The binder covered a patch of the RusA family crossover junction endodeoxyribonuclease from Phascolarctobacterium, made up of a helical face, a neighboring strand and loop, and a segment near the C terminus.

Target sequence: MNKLKFTVPGEPCAQGRPRFTTRGGYAQAVDPAKSRNQKAFIRYIATDAAKRQGWNYTDKALSVEITAVLSVPKSKPKKWKKAALEGGVRPTKKPDCDNIFKLITDAMSGVIYADDKQIVSCSVRKVYGEEPYTEVQIKEMLTNE

Starting minibinder, 72 residues: QNPSYEYRKNLLRVRYKGILREFAVLKTLRQYADKKGDFVLEMIGMDKDGKVYEIKATASEKEVKYELRLLN

Predicted structure:
Amino acid sequence: MNKLKFTVPGEPCAQGRPRFTTRGGYAQAVDPAKSRNQKAFIRYIATDAAKRQGWNYTDKALSVEITAVLSVPKSKPKKWKKAALEGGVRPTKKPDCDNIFKLITDAMSGVIYADDKQIVSCSVRKVYGEEPYTEVQIKEMLTNE
Amino acid sequence: QNPSYEYRKNLLRVRYKGILREFAVLKTLRQYADKKGDFVLEMIGMDKDGKVYEIKATASEKEVKYELRLLN
């Protein structure tokens, strides 16, 4: 089974909302520079992981699982922080799951797989952890799965 | 909750000066865009020999560069 797993260090981020500018009398969408360069970082890590793990191009259906681990807020009471680390409290703040998914899949599109339409199953979950990171797992779906 | 489990899951692998290096990321120090607009991530990491480094990753559309500084 073709499978890829990697982690992106740092606080989970989301794709920024495109800014629209008017130039020559019409609007154009422009990604923020922060989002573009963060996608470049993710792409670098994913590409390296693909090479090291023997990920092979496939035209088959894919499943994508993402776990976004957010930093526990420093201002919270010690009891709250312990509950957060044990999974008793989940992040109910930005970034939103759909925006996390969009950032990660945009970074991988055209490099790890050809087109997002290959993704037939996906999940994104947000949890707290002692150190922030994003775990991404991609696997080829078999027909009887 | 075990920190060793977290460090194992949060591994950073980089090619630095032609050599593949691997670090367990122990702490995220700073995450920002620099004045050029590049994405910067500063971390503390430990290699398999227990040596501890300050690690700075700087990403642009062309490349990701790493700077390592031994702390112990």

All structures and binding outcomes described here came from computer prediction, not measurement.

The middle of the patch was hydrophobic. Target Phe41 met binder Phe39, Leu41, Ala57, Ala59 and Val64, target Tyr44 met binder Val64 and Tyr66, and target Pro9 lay against binder Leu12, Leu41 and Met43. Around them ran a more polar rim: target Arg36 and Asn37 at one end of the helical face, Asp48 and Arg52 at the other, and Glu11 and Glu131 in the loops. Every swap was made in the binder, on the best sequence so far, called the working design.

## Design 1: positions 39 and 61

Swapping Phe39 to Gln and Glu61 to Gln put the binder far behind in the prediction. Phe39 had rested against target Asn37, Gln38 and Phe41, while Glu61 had formed a salt bridge with target Arg36. Glutamine offers neither an aromatic ring nor a charge, so either loss could have mattered. The variant could not be placed reliably, and the starting sequence remained the working design.

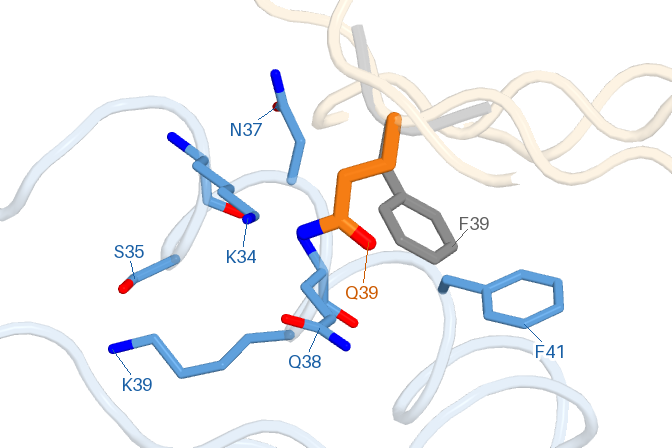
Phe39 to Gln, overlaid on the earlier pose, with the old side chain gray, the new one orange, and target residues including Asn37, Gln38 and Phe41 blue. Throughout, dashed lines are the polar contacts of just the one model drawn; only those that persist from model to model count as bonds in the text.

## Design 2: positions 31 and 61

Gln31 to Asn with Glu61 to Ile was predicted to be severely damaging. Gln31 had lain along target Gly10 and Glu11, hydrogen bonding to the backbone of the latter. Asparagine carries the same amide on a shorter arm and may not have reached. With no dependable model of the complex, and the charge at position 61 also gone, the cause stayed open.

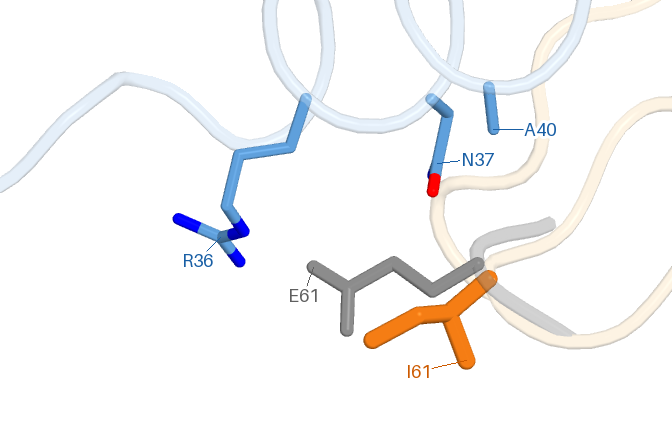
Glu61 to Ile, overlaid on the earlier pose beside target Arg36, Asn37 and Ala40.

## Design 3: positions 1 and 13

Gln1 to Arg and Arg13 to Glu came out about level with the working design. Position 1 had no lasting contact either way. Glu13 replaced a like-charge encounter with target Arg52 by a salt bridge, and binder Arg15 paired with target Asp48. However, Arg15 also approached Arg52, and binder Leu11 lost its backbone hydrogen bond to target Thr7. Gains and losses may have cancelled, and neither swap was kept.

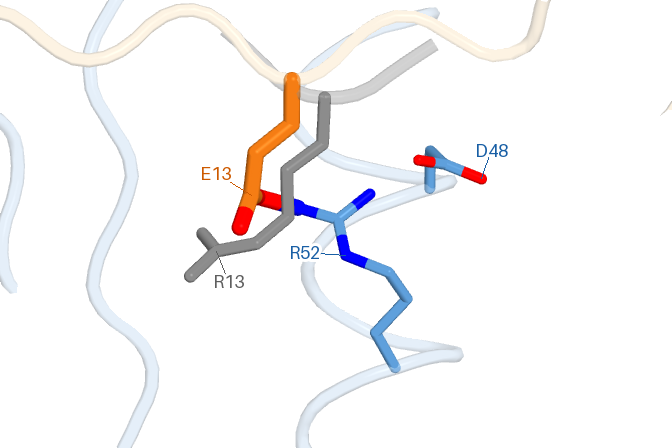
Arg13 to Glu, with target Asp48 and Arg52.

## Design 4: positions 28 and 46

With Thr28 to Ile and Met46 to Ile, the modelled interface improved. On the second strand, Thr28 had touched target Pro132, whereas Ile28 also reached Pro9 and Gly10, and binder Val25 joined it on Pro9. Backbone hydrogen bonds to target Glu131 and Thr7 dropped out, as did a contact with Tyr133. A branched hydrocarbon suits proline rings, and position 46 made no steady contact, so Ile28 was the likelier contributor, though it was not tested alone. Both swaps entered the working design.

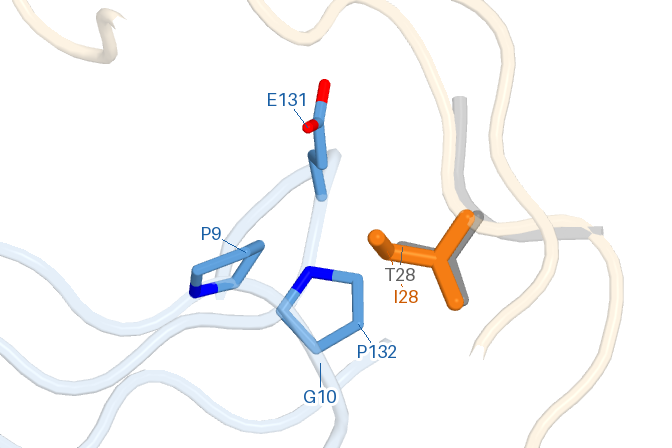
Thr28 to Ile, with target Pro9, Gly10, Glu131 and Pro132.

## Design 5: positions 38, 39, 60 and 61

The combination of Asp38 to Ala, Phe39 to Leu, Ser60 to Glu and Glu61 to Pro was greatly inferior by the score. Positions 38 and 60 only grazed the target. Leu39 still met target Gln38 and Phe41 but missed Asn37. Pro61 gave up the salt bridge to target Arg36 and the backbone hydrogen bond to Asn37, while binder Val25 and Ile28 left target Pro9. A looser fit around Asn37 was one plausible cause.

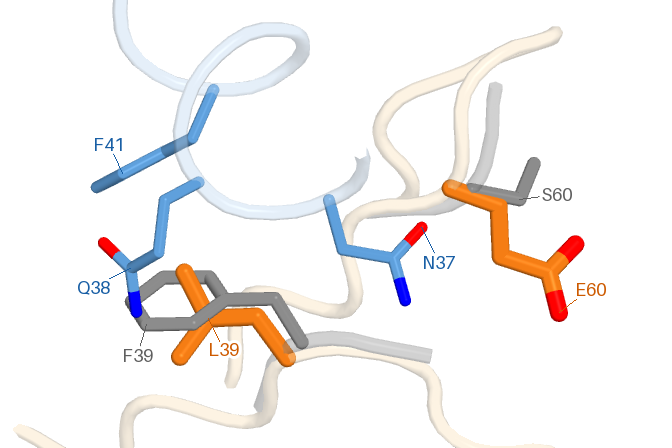
Phe39 to Leu and Ser60 to Glu, with target Asn37, Gln38 and Phe41.

## Design 6: position 37

Gly37 to Pro, alone, made the modelled interface deteriorate sharply. The backbone of this third-strand glycine had hydrogen bonded to target Asn37. Proline made no lasting contact, and binder Val25 slipped off target Pro9. Proline lacks an amide hydrogen and cannot adopt many conformations open to glycine, so it probably disturbed the backbone that supported the bond.

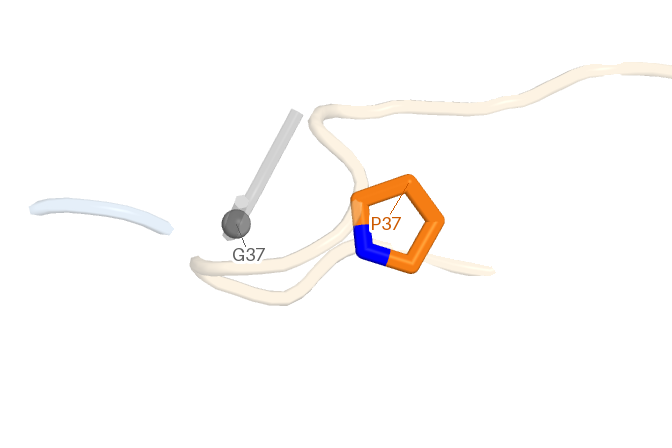
Gly37 to Pro, with the old binder overlaid on the new pose and no target residue near enough to draw.

## Design 7: position 66

Tyr66 to Phe came out ahead in the prediction. Both rings, on the fifth strand, leaned on target Tyr44, but with the hydroxyl removed the binder shifted and its Arg13 gained a backbone hydrogen bond to that tyrosine. The less polar ring may have let the binder settle more favorably. Phe66 was carried forward.

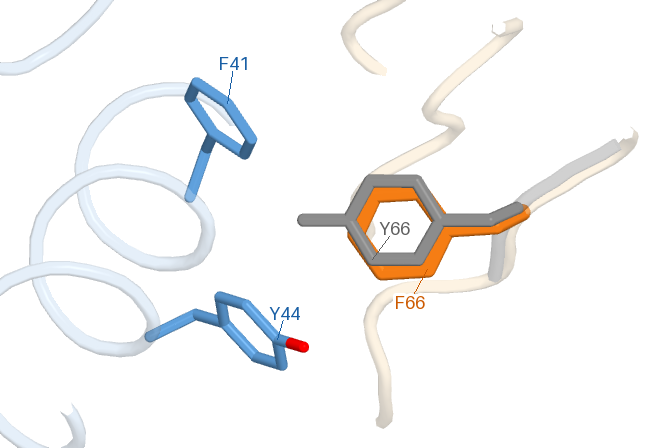
Tyr66 to Phe, with target Phe41 and Tyr44.

## Design 8: position 66

Phe66 to Glu fell far behind in the prediction. Glutamate still touched target Tyr44 and even hydrogen bonded to it, but the binder moved, and its Arg13 lost both the backbone bond to Tyr44 and a salt bridge with target Asp48. A carboxylate is costly to pull out of water, and the new bond probably could not repay that cost and the rearrangement.

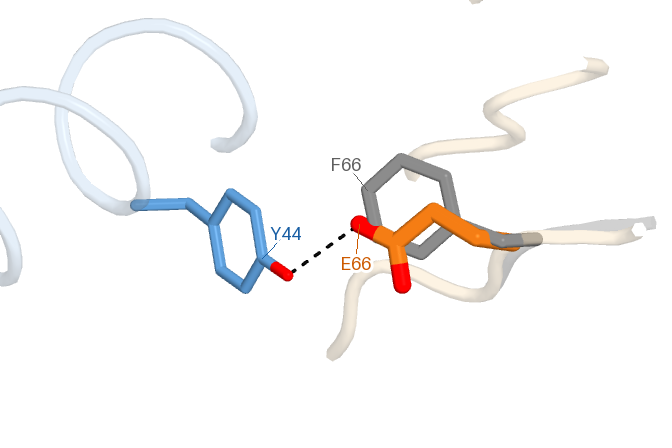
Phe66 to Glu, with target Tyr44.

## Design 9: positions 10, 11, 13 and 38

Together, Asn10 to Ala, Leu11 to Arg, Arg13 to Pro and Asp38 to Asn were predicted to be advantageous. Position 10 moved from target Thr7 to Tyr133, and the backbone of Arg11 bonded to Thr7. On the first strand, Pro13 gave up the salt bridge with target Asp48 but kept the backbone bond to Tyr44, nestled against Tyr44, Ile45 and Asp48, and removed a positive charge near Arg52. Position 38 stayed marginal.

Elsewhere, binder Lys9 reached target Tyr133, Leu12 met target Phe41 and Glu22 paired with target Arg52, while Met43 left target Pro9. Closer packing and less repulsion could explain the gain, although no swap was isolated. All four joined the working design.

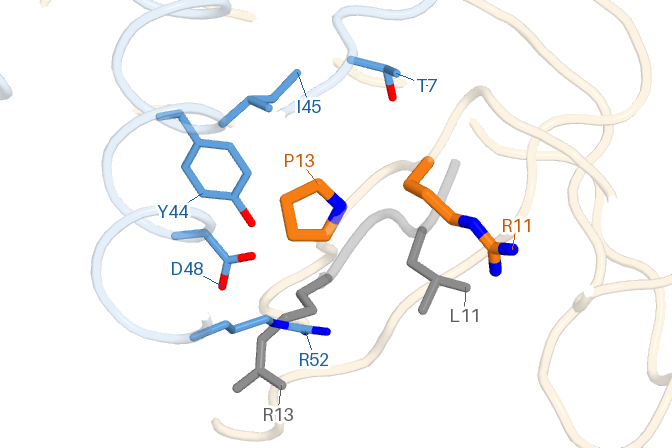
Arg13 to Pro and Leu11 to Arg, with target Thr7, Tyr44, Ile45, Asp48 and Arg52.

## Design 10: positions 12 and 22

Leu12 to Val and Glu22 to Leu were predicted to be tolerated, with no real gain. The shorter Val12 lost target Phe41, and the uncharged Leu22 only brushed target Arg52. Both recently acquired contacts therefore seemed dispensable. The working design stayed unchanged.

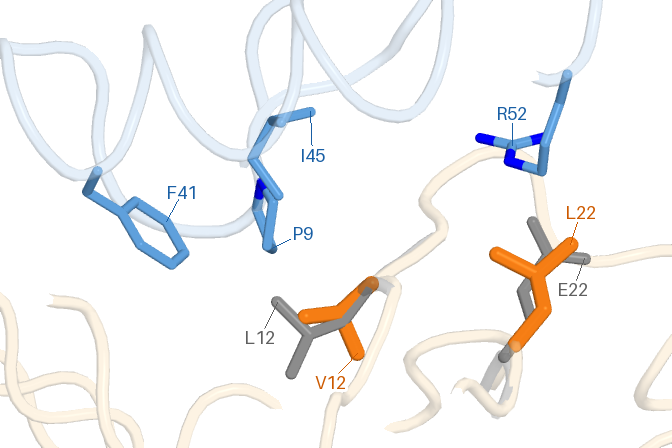
Leu12 to Val and Glu22 to Leu, with target Pro9, Phe41, Ile45 and Arg52.

## Design 11: positions 25, 38, 61 and 66

A design carrying Val25 to Leu, Asn38 to Glu, Glu61 to Leu and Phe66 to Ala was about equal by the score and was not adopted. Position 25 moved from target Pro9 to Glu131, binder Met43 regained Pro9, and position 38 remained peripheral. Leu61 lost the bonds to target Arg36 and Asn37, and neither Ala66 nor binder Pro13 packed against target Tyr44.

The contacts did not explain why so much loss cost so little. The result did suggest that the other swaps in designs 1, 2 and 5 had mattered more than the removal of Glu61.

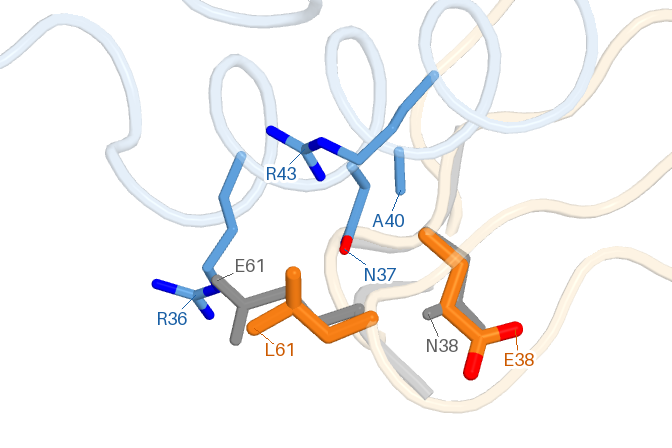
Glu61 to Leu and Asn38 to Glu, with target Arg36, Asn37, Ala40 and Arg43.

## Design 12: positions 26 and 31

The modelled interface deteriorated greatly with Leu26 to Asn and Gln31 to Tyr. Position 26 skimmed target Glu131 before and after. Tyr31 lost the close fit against target Gly10 and Glu11 and the hydrogen bond to the latter's backbone, although binder Ala10 picked up target Pro9. Read with design 2, this suggested that the loop suited glutamine's particular length and amide, though both designs carried a second swap.

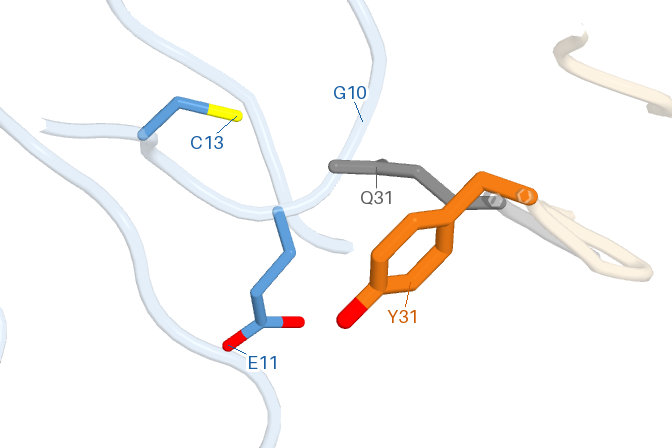
Gln31 to Tyr, with target Gly10, Glu11 and Cys13.

## Design 13: positions 10, 11, 13 and 39

Ala10 to Asn, Arg11 to Ile, Pro13 to Tyr and Phe39 to Tyr left the binder far behind in the prediction. Asn10 and Tyr39 kept their predecessors' partners, but Ile11 lost the backbone bond to target Thr7. Tyr13 lay against target Arg52 instead of Tyr44, Ile45 and Asp48. Binder Lys9, Leu12 and Glu22 lost contacts, while Arg15, Met43 and Ala57 gained some. The bulky ring at 13 may have unseated the first strand, or the hydroxyl at 39 may have fitted poorly.

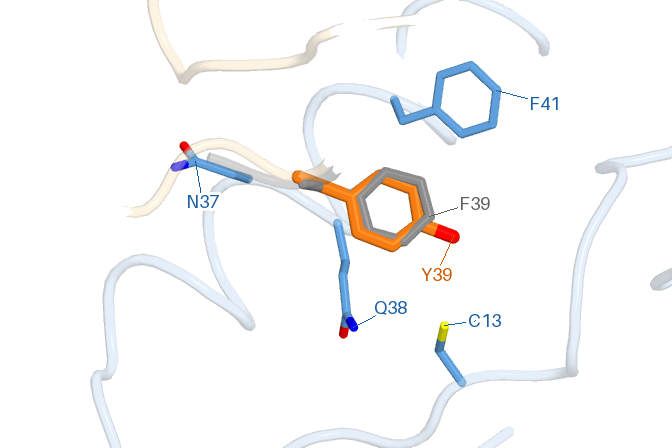
Phe39 to Tyr, with target Cys13, Asn37, Gln38 and Phe41.

## Design 14: positions 10 and 11

By themselves, Ala10 to Asn and Arg11 to Ile came out roughly even with the working design and were not kept. Position 10 moved from target Tyr133 to Thr7, and Ile11 lost its bond to Thr7. Binder Lys9 and Pro13 also released target Tyr133 and Ile45, respectively. Since this was tolerated, the damage in design 13 probably involved Tyr13, Tyr39 or both.

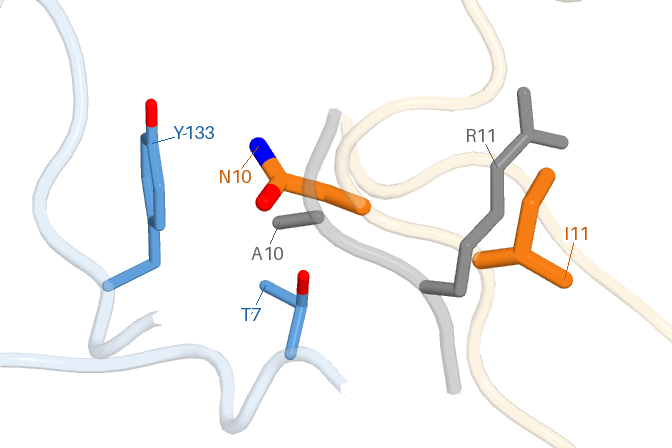
Ala10 to Asn and Arg11 to Ile, with target Thr7 and Tyr133.

## Design 15: position 57

Ala57 to Leu made little difference to the prediction. On the fourth strand, alanine by now only grazed target Phe41. Leucine reached the ring, but binder Val64 lost it, so one hydrophobic contact apparently replaced another. Alanine was retained.

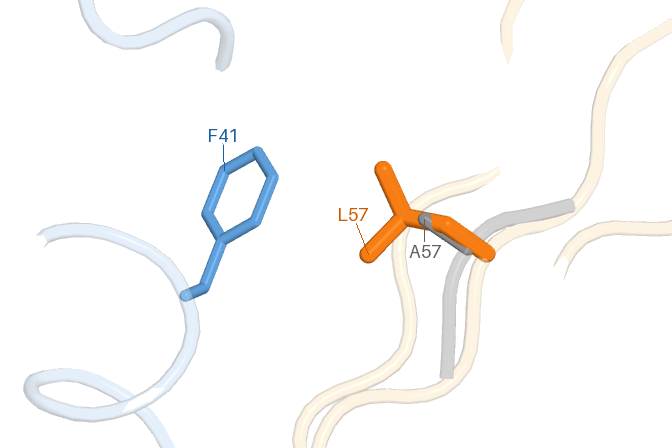
Ala57 to Leu, with target Phe41.

## Design 16: positions 37 and 41

Gly37 to Leu with Leu41 to Phe was predicted to be highly damaging. Gly37 had provided the backbone bond to target Asn37, and binder Leu41 had spanned target Pro9, Gly10 and Phe41. Both replacements were larger, so backbone strain or crowding was plausible, but no trustworthy arrangement of the complex emerged to check either idea.

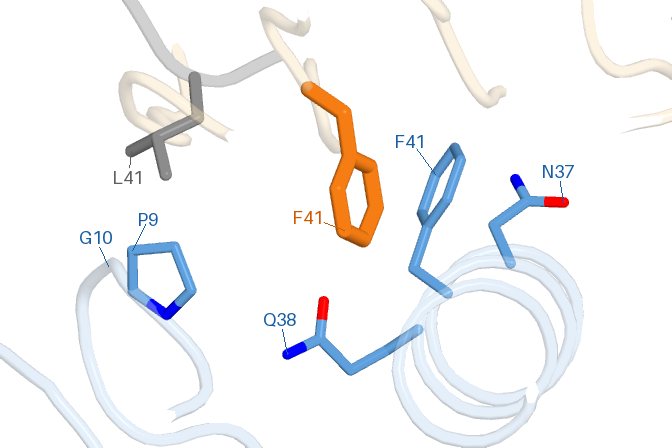
Binder Leu41 to Phe, with target Pro9, Gly10, Asn37, Gln38 and Phe41.

## Design 17: position 20

Leu20 to Lys was about neutral by the score. Leucine had sat at the fringe, near target Asp48 and Arg52. Lysine merely brushed Asp48 and formed no salt bridge, so an opposite charge nearby was apparently not enough. The swap was set aside.

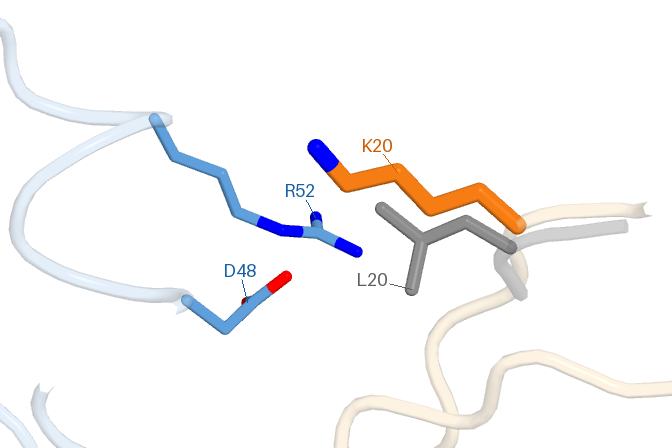
Leu20 to Lys, with target Asp48 and Arg52.

## Design 18: positions 12, 14, 22 and 27

Leu12 to Ile, Val14 to Ala, Glu22 to Asn and Lys27 to Ile gave a design far inferior by the score. Leu12 had touched target Phe41, Val14 had grazed target Tyr44, and Glu22 and Lys27 had formed salt bridges with target Arg52 and Glu131, respectively. Positions 12 and 22 had accepted other swaps, which cast some suspicion on 14 and 27, but the binder's placement was too uncertain to reveal a cause.

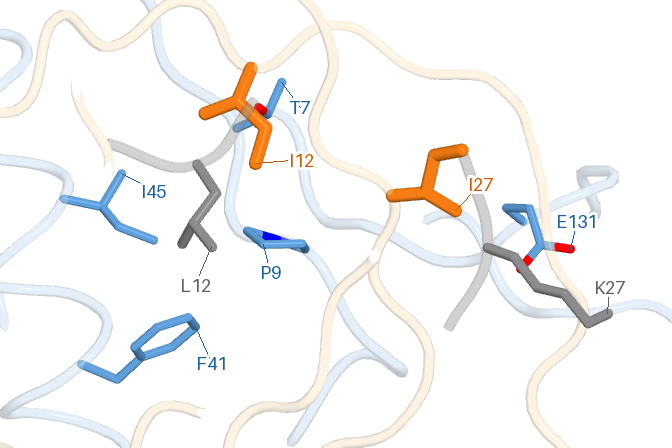
Leu12 to Ile and Lys27 to Ile, overlaid on the earlier pose with target Thr7, Pro9, Phe41, Ile45 and Glu131.

## What the predictions favored

Design 9 was the best overall, far ahead of the start in the prediction and with a confidently modelled interface. It carried Ala10, Arg11, Pro13, Ile28, Asn38, Ile46 and Phe66.

Final sequence: QNPSYEYRKARLPVRYKGILREFAVLKILRQYADKKGNFVLEMIGIDKDGKVYEIKATASEKEVKFELRLLN

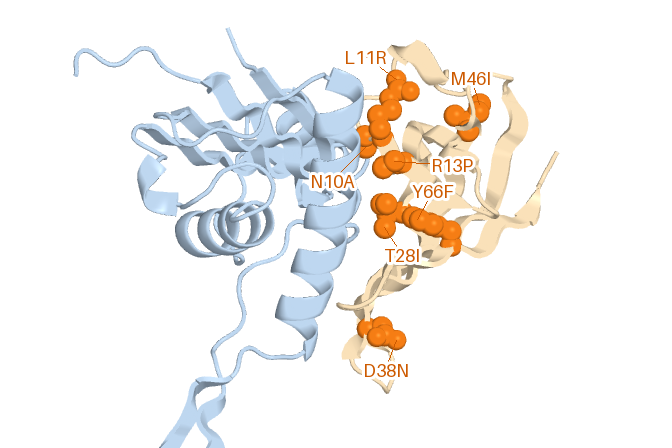
The final complex, with the target pale blue, the binder pale orange and side chains that differ from the start as orange spheres.

The predictions favored a hydrophobic center: binder Phe39, Leu41, Ala59 and Val64 around target Phe41, Ile28 across target Pro9 and Pro132, and a compact Pro13 against target Tyr44 and Ile45. At binder position 66, phenylalanine was preferred to tyrosine, and alanine was tolerated alongside other swaps.

Around that center, they favored hydrogen bonds involving backbone, from binder Gly37 to target Asn37, Gln31 to target Glu11, and Pro13 to target Tyr44. The salt bridges of binder Glu22 and Glu61 appeared optional, while that of Lys27 was never tested alone. Binder positions 10, 11, 20 and 57 allowed some variation.

The clearest things to avoid in the binder were proline at 37 and glutamate at 66, each predicted to be very damaging alone. Every design that replaced Gln31, Phe39 or Leu41 also fell far behind, always with other swaps present, so the predictions favored keeping a long amide at 31, a plain aromatic ring at 39 and a medium-sized aliphatic side chain at 41.